Substitutions in a minibinder against allophanate hydrolase subunit 1

The starting design is an 81-residue minibinder that lays a helix and a four-stranded sheet against allophanate hydrolase subunit 1 from Ferrimonas balearica. All structures and binding effects described here are computed, not measured.

Target sequence: MAFEMVPLGDSALLVTCAEPKLDWVALGHRIRALPECLDAVPAYRSLTLHFASTLPDPEGRFGPALGVAIAALLKHPPKPTDAAQHILPVCYHPSLAPDLDAVARHCGLTTDEVIARHSAPLYRVAFLGFAPGFPFLTGLDPSLNAPRHATPRQSVRAGSVGIAGNQTGIYPAASPGGWQLIGCCPLPLIHFNQDPPTRLQPGDQLRLEPITLARFHELLEAQP

Starting binder: MEYEEFYQDEEYFKLAKKELEIYKDLFEEFEKNGWKIVKLDVRRVEDDEDDYGIAQVTLKRKDGKKLFYQAFIEDKKIKLP

Predicted starting complex, target first:
Amino acid sequence: MAFEMVPLGDSALLVTCAEPKLDWVALGHRIRALPECLDAVPAYRSLTLHFASTLPDPEGRFGPALGVAIAALLKHPPKPTDAAQHILPVCYHPSLAPDLDAVARHCGLTTDEVIARHSAPLYRVAFLGFAPGFPFLTGLDPSLNAPRHATPRQSVRAGSVGIAGNQTGIYPAASPGGWQLIGCCPLPLIHFNQDPPTRLQPGDQLRLEPITLARFHELLEAQP
Amino acid sequence: MEYEEFYQDEEYFKLAKKELEIYKDLFEEFEKNGWKIVKLDVRRVEDDEDDYGIAQVTLKRKDGKKLFYQAFIEDKKIKLP
């Protein structure tokens, strides 16, 4: 198996690998234990290694260490013992889920089956997107594969829950968006008075709890 | 610009800047709360069948703490979530 390391900016290295089963969060945990690694930030099929200087990895030690760690993780996937666990409420009512019927038709399922299958998994945050704090989740049931919209909506409400391809996630703020919208979470994903301000972090585990529209509004109104 | 920019491919860099602009109001709220954008790093990644960009924005608080958010730019087009 091959991986590549290329510069990212002046003080980081981007590690990429084509292996679809690699746990980038777990790799980051193992690699950040090495000297001179300030941080290891996972993303979609990548890991960014941050260094104190503008000459990342001057001794060339991270290549061999990555090879060993990748092989070990593929053979013995880690237990999620350090991961924070979240339960987030999601309302799948049609008023908050404009694409639910279309997703159901595309997948050959009823809307109740889409809801059941979307809310059943234990999701994991793979990384956080540029809509800062947008959690790209792994664990979506393969039967819920639907393409993104050809033309994005100009405005998607904060908390909207989307599907595109094999991915699902939650919009942290109102923004344009092209994913299929099947529900909405009434809890904010960003709290600026907290550190860090984004509720979810890479590696966190997430269960989705279906709620009624009445409960959605109750929770939304309870927010400060 | 008020932050450092690093890239090796002009097209992916321009796309990353456009996506960052889409979220400017949200990043302004981060700044009002002490989290300034200090760096945008953009890297083109090529293999036999794929050609994509990875962009990372770095936010920093005055105590030195950092946050990292990323975009995956596929097919030389902005594909918002």
């Amino acid at each position: 198996m091959a991986f590549e390391m290329v510069p990212l900016g002046d003080s980081a290295l981007l590690v990429t690998c084509a292996e679809p089963k690699l746990d980038w969060v777990a790799l980051g945990h193992r690699i950040r234990a090495l000297p001179e690694c300030l941080d290891a930030v996972p993303a979609y099929r990548s890991l960014t290694l941050h260094f104190a200087s503008t000459l990342p990895d001057p001794e060339g030690r991270f290549g061999p260490a990555l090879g060993v760690a990748i092989a070990a993780l593929l053979k013995h996937p880690p237990k999620p013992t350090d991961a924070a666990q979240h339960i987030l409420p999601v309302c799948y009512h049609p008023s908050l889920a404009p694409d639910l019927d279309a997703v159901a038709r595309h997948c050959g399922l009823t809307t109740d089956e889409v809801i059941a299958r979307h809310s059943a998994p234990l999701y994991r945050v793979a990384f956080l997107g540029f809509a800062p704090g947008f959690p790209f989740l792994t664990g979506l049931d393969p039967s819920l594969n639907a393409p993104r919209h050809a033309t994005p909506r100009q405005s998607v409400r904060a908390g909207s829950v989307g599907i595109a391809g094999n991915q699902t996630g939650i919009y942290p703020a109102a923004s344009p968006g092209g994913w299929q919208l099947i529900g909405c979470c009434p809890l904010p994903l960003i709290h600026f008075n907290q550190d860090p301000p984004t509720r979810l972090q890479p590696g966190d585990q997430l269960r989705l709890e279906p709620i009624t529209l009445a409960r959605f509004h109750e929770l939304l109104e309870a927010q400060p | 610009m008020e932050y450092e920019e690093f890239y090796q491919d002009e097209e992916y860099f321009k796309l990353a800047k456009k996506e960052l602009e889409i979220y400017k109001d949200l990043f302004e709220e981060f700044e009002k709360n002490g989290w300034k954008i200090v760096k945008l790093d953009v890297r083109r990644v090529e293999d036999d069948e794929d050609d994509y960009g990875i962009a990372q924005v770095t936010l920093k608080r005055k105590d030195g703490k950092k946050l990292f958010y990323q975009a995956f730019i596929e097919d030389k087009k902005i594909k918002l979530p």

The binder's helix runs along target loops bearing Phe130, Pro132 and Phe192. Its sheet covers target Leu8, Leu14 and His50, with strand 4 hydrogen bonding to the backbone of target Leu128 and Phe130. Its terminal Pro81 rests against target Phe134, Tyr171 and Trp179. Each trial alters the binder and is compared with the incumbent, the best design so far.

1. Tyr52Arg + Val57Ala leaves the modelled interface about as good as before. On binder strand 3, Tyr52 has no steady partner, and arginine brings a like charge near target Arg45, with no evident penalty. The smaller Ala57 still reaches target Phe130.

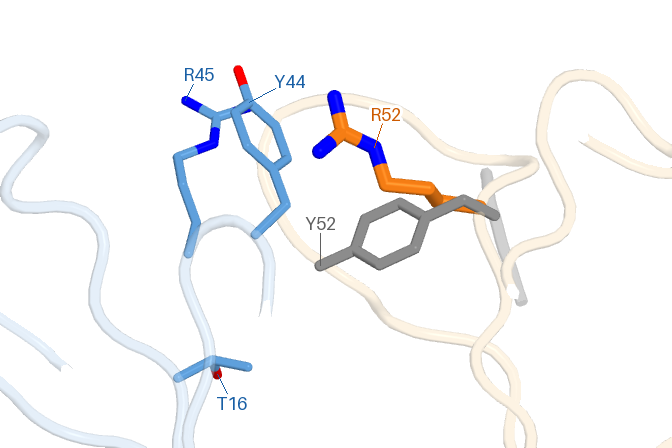
Tyr52Arg near target Thr16, Tyr44 and Arg45, with the old side chain gray, the new one orange and target residues blue. Each close-up shows one of several predicted models, with close polar atoms joined by dashes; some don't hold up in repeat predictions, and the text doesn't count them.

2. Phe6Leu + Glu19Gln + Tyr23Ala + Pro81Phe is predicted to impair binding. Binder Leu6 keeps its predecessor's contacts and Gln19 hydrogen bonds to the target Phe130 backbone, but Ala23 only grazes the loop that tyrosine covered. Phe81 finds aromatic partners yet loses the backbone bond to target Gly178. Either loss could be responsible.

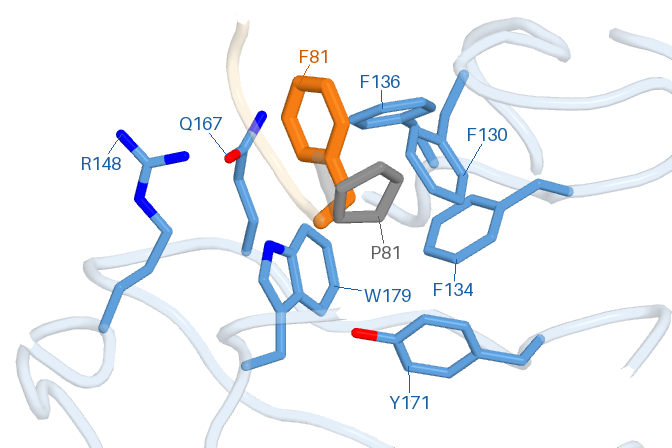
Pro81Phe among target Phe130, Phe134, Tyr171 and Trp179.

3. Leu20Val + Ile22Met + Phe30Lys + Leu67Gly has a strongly negative predicted effect. The binder cannot be placed reliably, so its new contacts are unknown. The original residues all meet nonpolar target surface, and putting a charge where Phe30 lay against target Pro132, Ile190, Phe192 and Pro197 is one plausible cause.

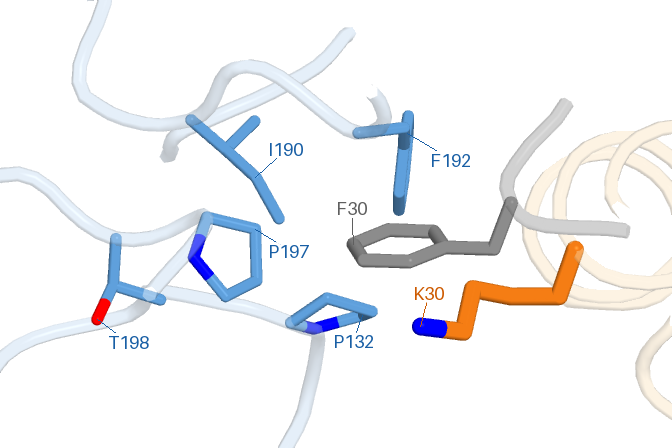
Phe30Lys with target Pro132, Ile190, Phe192 and Pro197.

4. Asn33Trp + Gln56Leu is predicted to be harmless. On the binder's helix, Trp33 keeps target Phe192 and adds Asn193, while Leu56 on strand 3 gives up the hydrogen bond to target His50. That bond appears dispensable.

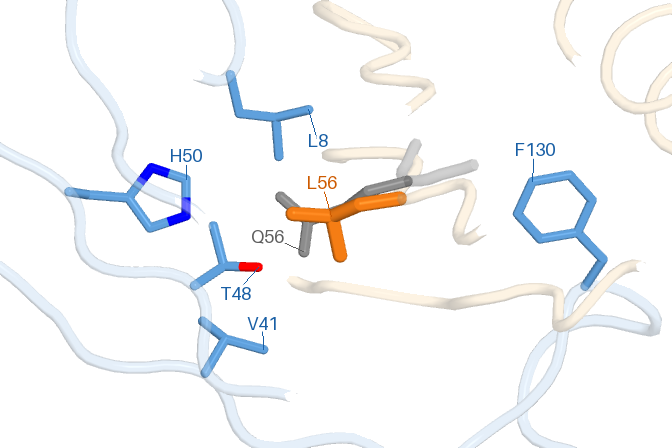
Gln56Leu beside target Thr48 and His50.

5. With Leu26Phe + Lys39Gly + Leu40Val + Leu80Met, the modelled interface deteriorates. Binder Phe26 meets the same partners as leucine, Val40 loses a marginal contact, and Met80 slips off target Pro176. Gly39 forfeits a salt bridge to target Asp10 and a hydrogen bond to Ser11. This may matter, although the bridge also vanishes in trial 4 without harm.

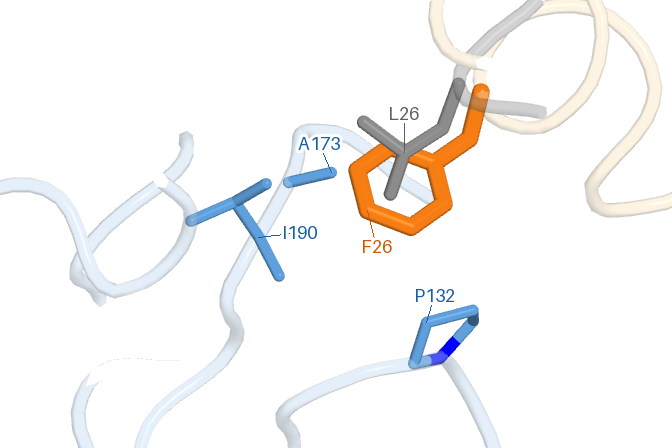
Leu26Phe against target Pro132, Ala173 and Ile190.

6. Leu20Ile + Asp50Asn makes no appreciable predicted difference. Binder Ile20 offers target Phe130 much the same hydrocarbon surface as leucine, and Asn50 loses only a glancing contact with target Arg45.

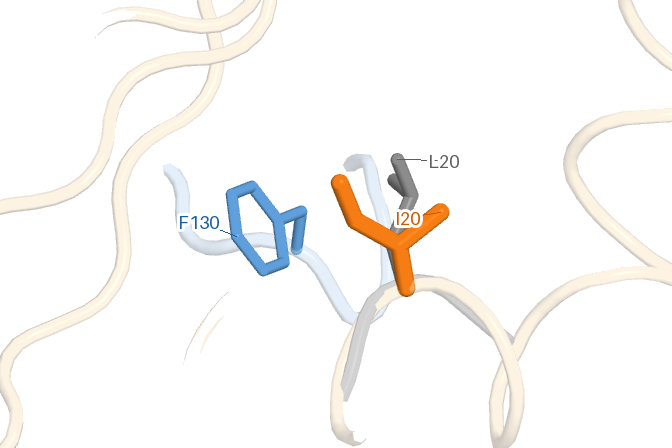
Leu20Ile beside target Phe130.

7. The predicted effect of Glu19Asp + Ala55Gln is neutral. The shorter binder Asp19 hardly reaches target Phe130, and Gln55 loses alanine's contact with it. Some packing around this ring can evidently be spared.

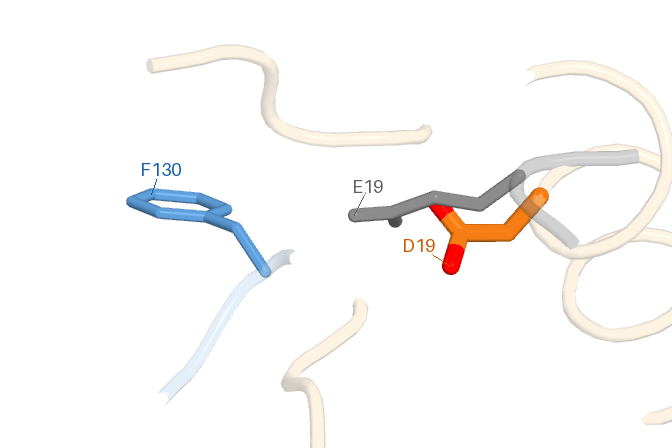
Glu19Asp near target Phe130.

8. Under Leu20Met + Gln56Ser + Phe68Ile + Phe72Met, the modelled interface holds level. Binder Ser56 loses the bond to target His50, but Met20 stays on target Phe130, Met72 on Tyr44, and Ile68 on Val41 and His50, adding Asp39. Nonaromatic hydrophobic side chains seem adequate at these strand 4 positions.

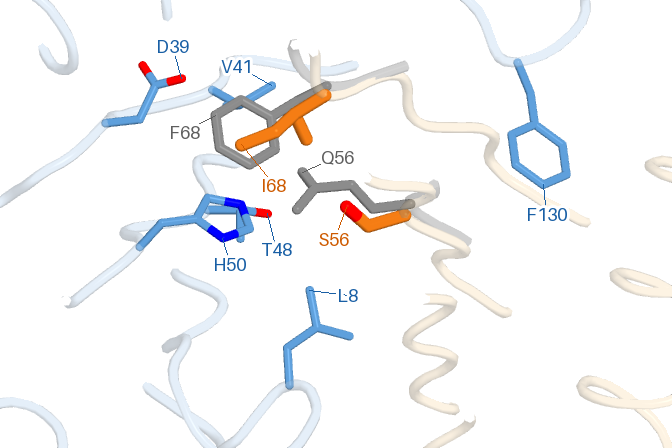
Phe68Ile and Gln56Ser near target Asp39, Val41 and His50.

9. Val45Ile + Tyr52Trp is predicted to improve binding, and this design becomes the incumbent. On binder strand 2, the longer Ile45 settles against target Leu14, which valine only brushed. Trp52 lies against target Thr16 and Arg45, where tyrosine had no steady contact. A broad indole can stack on arginine, plausibly offering what Arg52 could not, though neither substitution is tested alone.

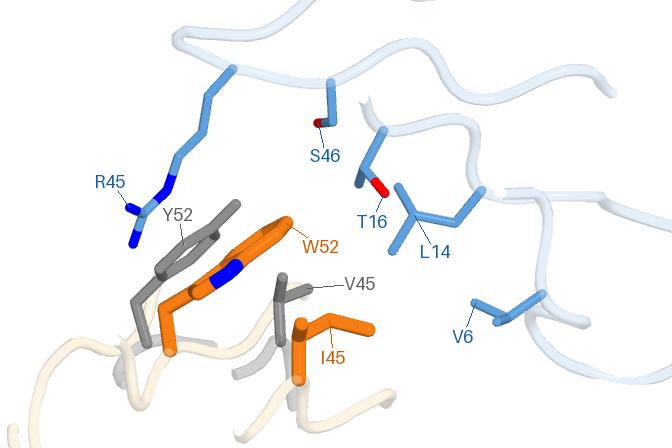
Tyr52Trp and Val45Ile near target Leu14, Thr16 and Arg45.

10. Tyr23Phe + Leu26Ile + Gln56Asp + Leu80Met leaves predicted binding essentially unchanged. Binder Phe23 loses tyrosine's hydrogen bonds to the backbone of target Phe130 and Ala131 but preserves the packing, suggesting that the ring matters more than the hydroxyl. Ile26 lets go of target Phe192, Asp56 bonds to target His50, and Met80 reaches target Phe130.

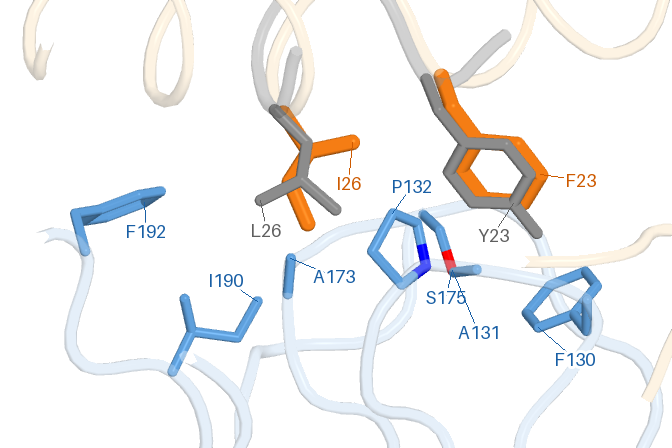
Leu26Ile and Tyr23Phe along target Phe130, Ala131, Pro132 and Ala173.

11. Phe6Lys + Leu26Asp + Gln70Leu + Phe72Trp is predicted to be harmless. Binder Lys6 keeps target Gly9, Asp26 retains only target Pro132, and Trp72 shifts from target Ala43 and Phe127 to Tyr44 and Arg45. Leu70 loses its side-chain hydrogen bonds but pairs with the target through its backbone. The contacts do not explain why a charge at 26 is tolerated.

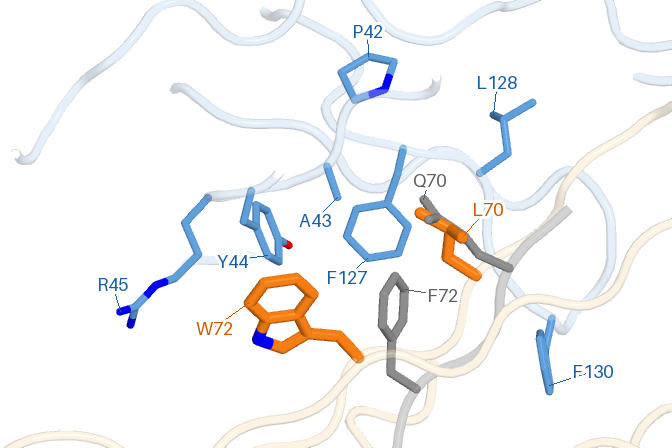
Gln70Leu and Phe72Trp near target Tyr44, Arg45, Phe127 and Leu128.

12. With Tyr23Leu + Asn33Leu + Asp50Glu + Arg61Lys, the modelled interface deteriorates sharply. Binder Leu23 keeps target Phe130 but loses Ala131, Ser175 and the hydrogen bonds, and Lys61 drops the salt bridge to target Asp195. Leu33 and Glu50 retain their partners. Given the alanine and phenylalanine results at 23, the missing ring is a reasonable suspect.

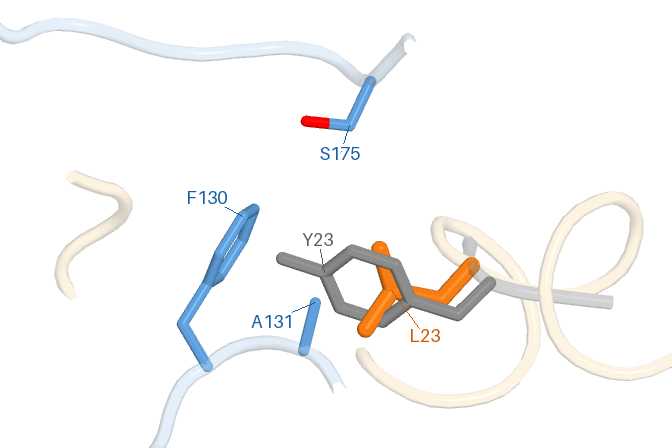
Tyr23Leu beside target Phe130, Ala131 and Ser175.

13. Glu29Gln + Leu80Gln has no clear predicted effect. Binder Gln29 still rests on target Phe192, so the charge seems unnecessary. In the tail, Gln80 keeps the backbone bond to target Arg148, which needs no particular side chain, and adds a bond involving target Trp179.

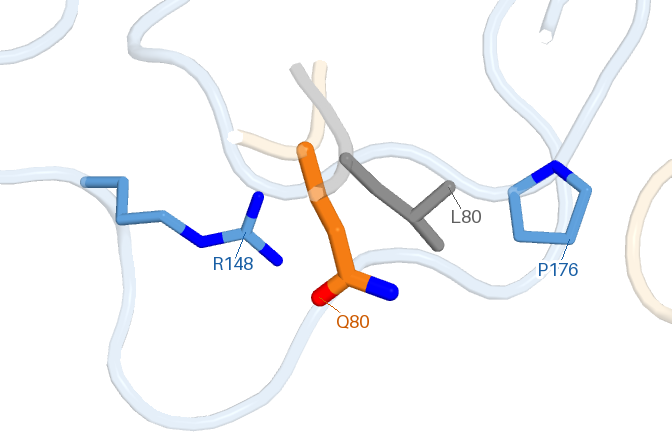
Leu80Gln near target Arg148 and Pro176.

14. Leu26Trp + Trp35Lys + Arg43Trp + Pro81Gln is predicted to be harmful. Binder Trp26 and Trp43 both spread over more of the target, and Lys35 gains a salt bridge to target Asp195. Gln81, however, loses target Phe134 and Trp179 and the backbone bond to Tyr171. A polar side chain probably suits that aromatic pocket poorly, though the added bulk elsewhere may also cost.

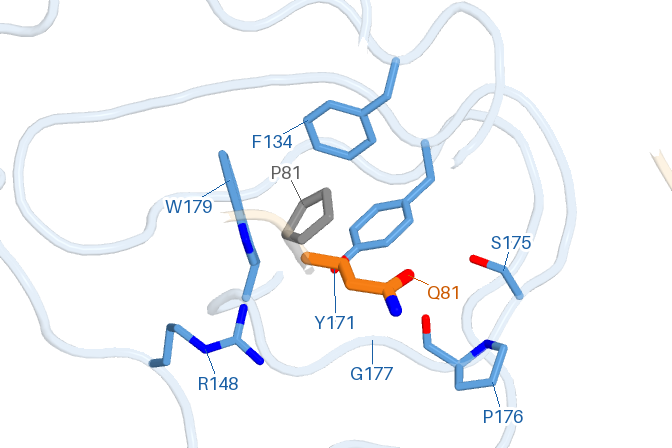
Pro81Gln among target Phe134, Tyr171 and Trp179.

15. Ile22Arg + Phe30Leu + Asp50Glu + Tyr69Lys is predicted to impair binding severely. Binder Arg22 trades packing on target Pro176 for a bond to its backbone, and Lys69 leaves target Pro132 and Thr198 for Phe130. Both bring charge to largely nonpolar surface, which may be costly. Leu30 and Glu50 keep their partners, but cannot be cleared on that basis.

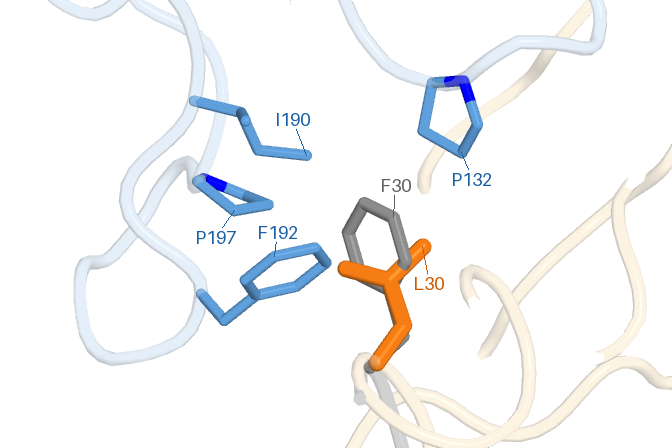
Phe30Leu against target Pro132, Phe192 and Pro197.

16. With Gln8Asn + Glu19Leu + Asp41Ala + Tyr69Gln, the modelled interface improves, giving a new incumbent. Binder position 8 has no steady target contact before or after. Leu19 and Ala41 remove carboxylates beside target Phe130 and Leu8, respectively, plausibly a better match for those nonpolar side chains. Gln69 loses target Thr198 but, unlike lysine, stays on Pro132 and is uncharged. The credit cannot be divided among them.

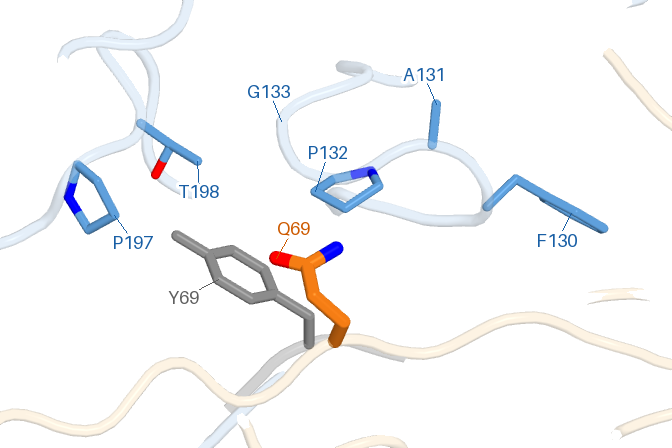
Tyr69Gln near target Pro132, Pro197 and Thr198.

The best design overall is that of trial 16, carrying Val45Ile + Tyr52Trp and Gln8Asn + Glu19Leu + Asp41Ala + Tyr69Gln. It is predicted to bind far better than the start, with a confidently modelled interface.

Final binder: MEYEEFYNDEEYFKLAKKLLEIYKDLFEEFEKNGWKIVKLAVRRIEDDEDDWGIAQVTLKRKDGKKLFQQAFIEDKKIKLP

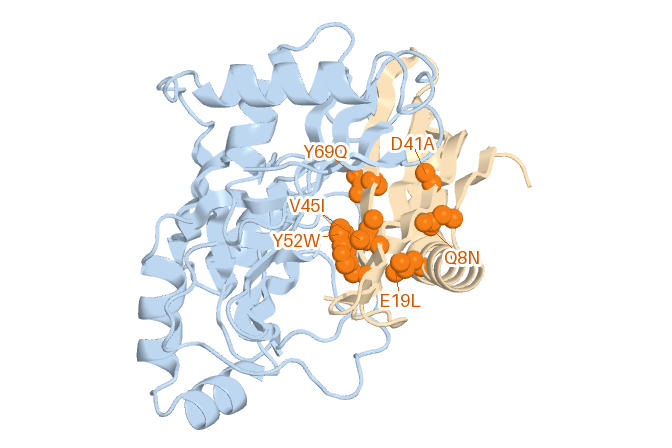
The final complex, with the target pale blue, the binder pale orange and side chains that differ from the start as orange spheres.

The predictions favor nonpolar cover for this target, although grouped substitutions make each assignment an inference. On the binder, that means an aromatic ring at 23 over target Phe130 and Ala131, leucine at 19 beside Phe130, and proline at 81 in the pocket around target Phe134 and Trp179. Across the sheet, they favor alanine at 41 on target Leu8, isoleucine at 45 on Leu14, and tryptophan at 52 on Thr16 and Arg45. Binder Ile22 and Phe30 are best kept, since every design changing them fares much worse, though they always change together.

The favored design also keeps the backbone bonds from binder positions 70, 80 and 81, with uncharged glutamine at 69 and Lys39 and Arg61 as polar anchors. Binder positions 56, 72 and 80 accept varied side chains. The predictions argue against losing the ring at 23, replacing Pro81, or placing positive charge at 22, 30 or 69. Large aromatics at 26 and glutamate at 50 also deserve caution, since they appear only in poorer designs even though their contacts look sound.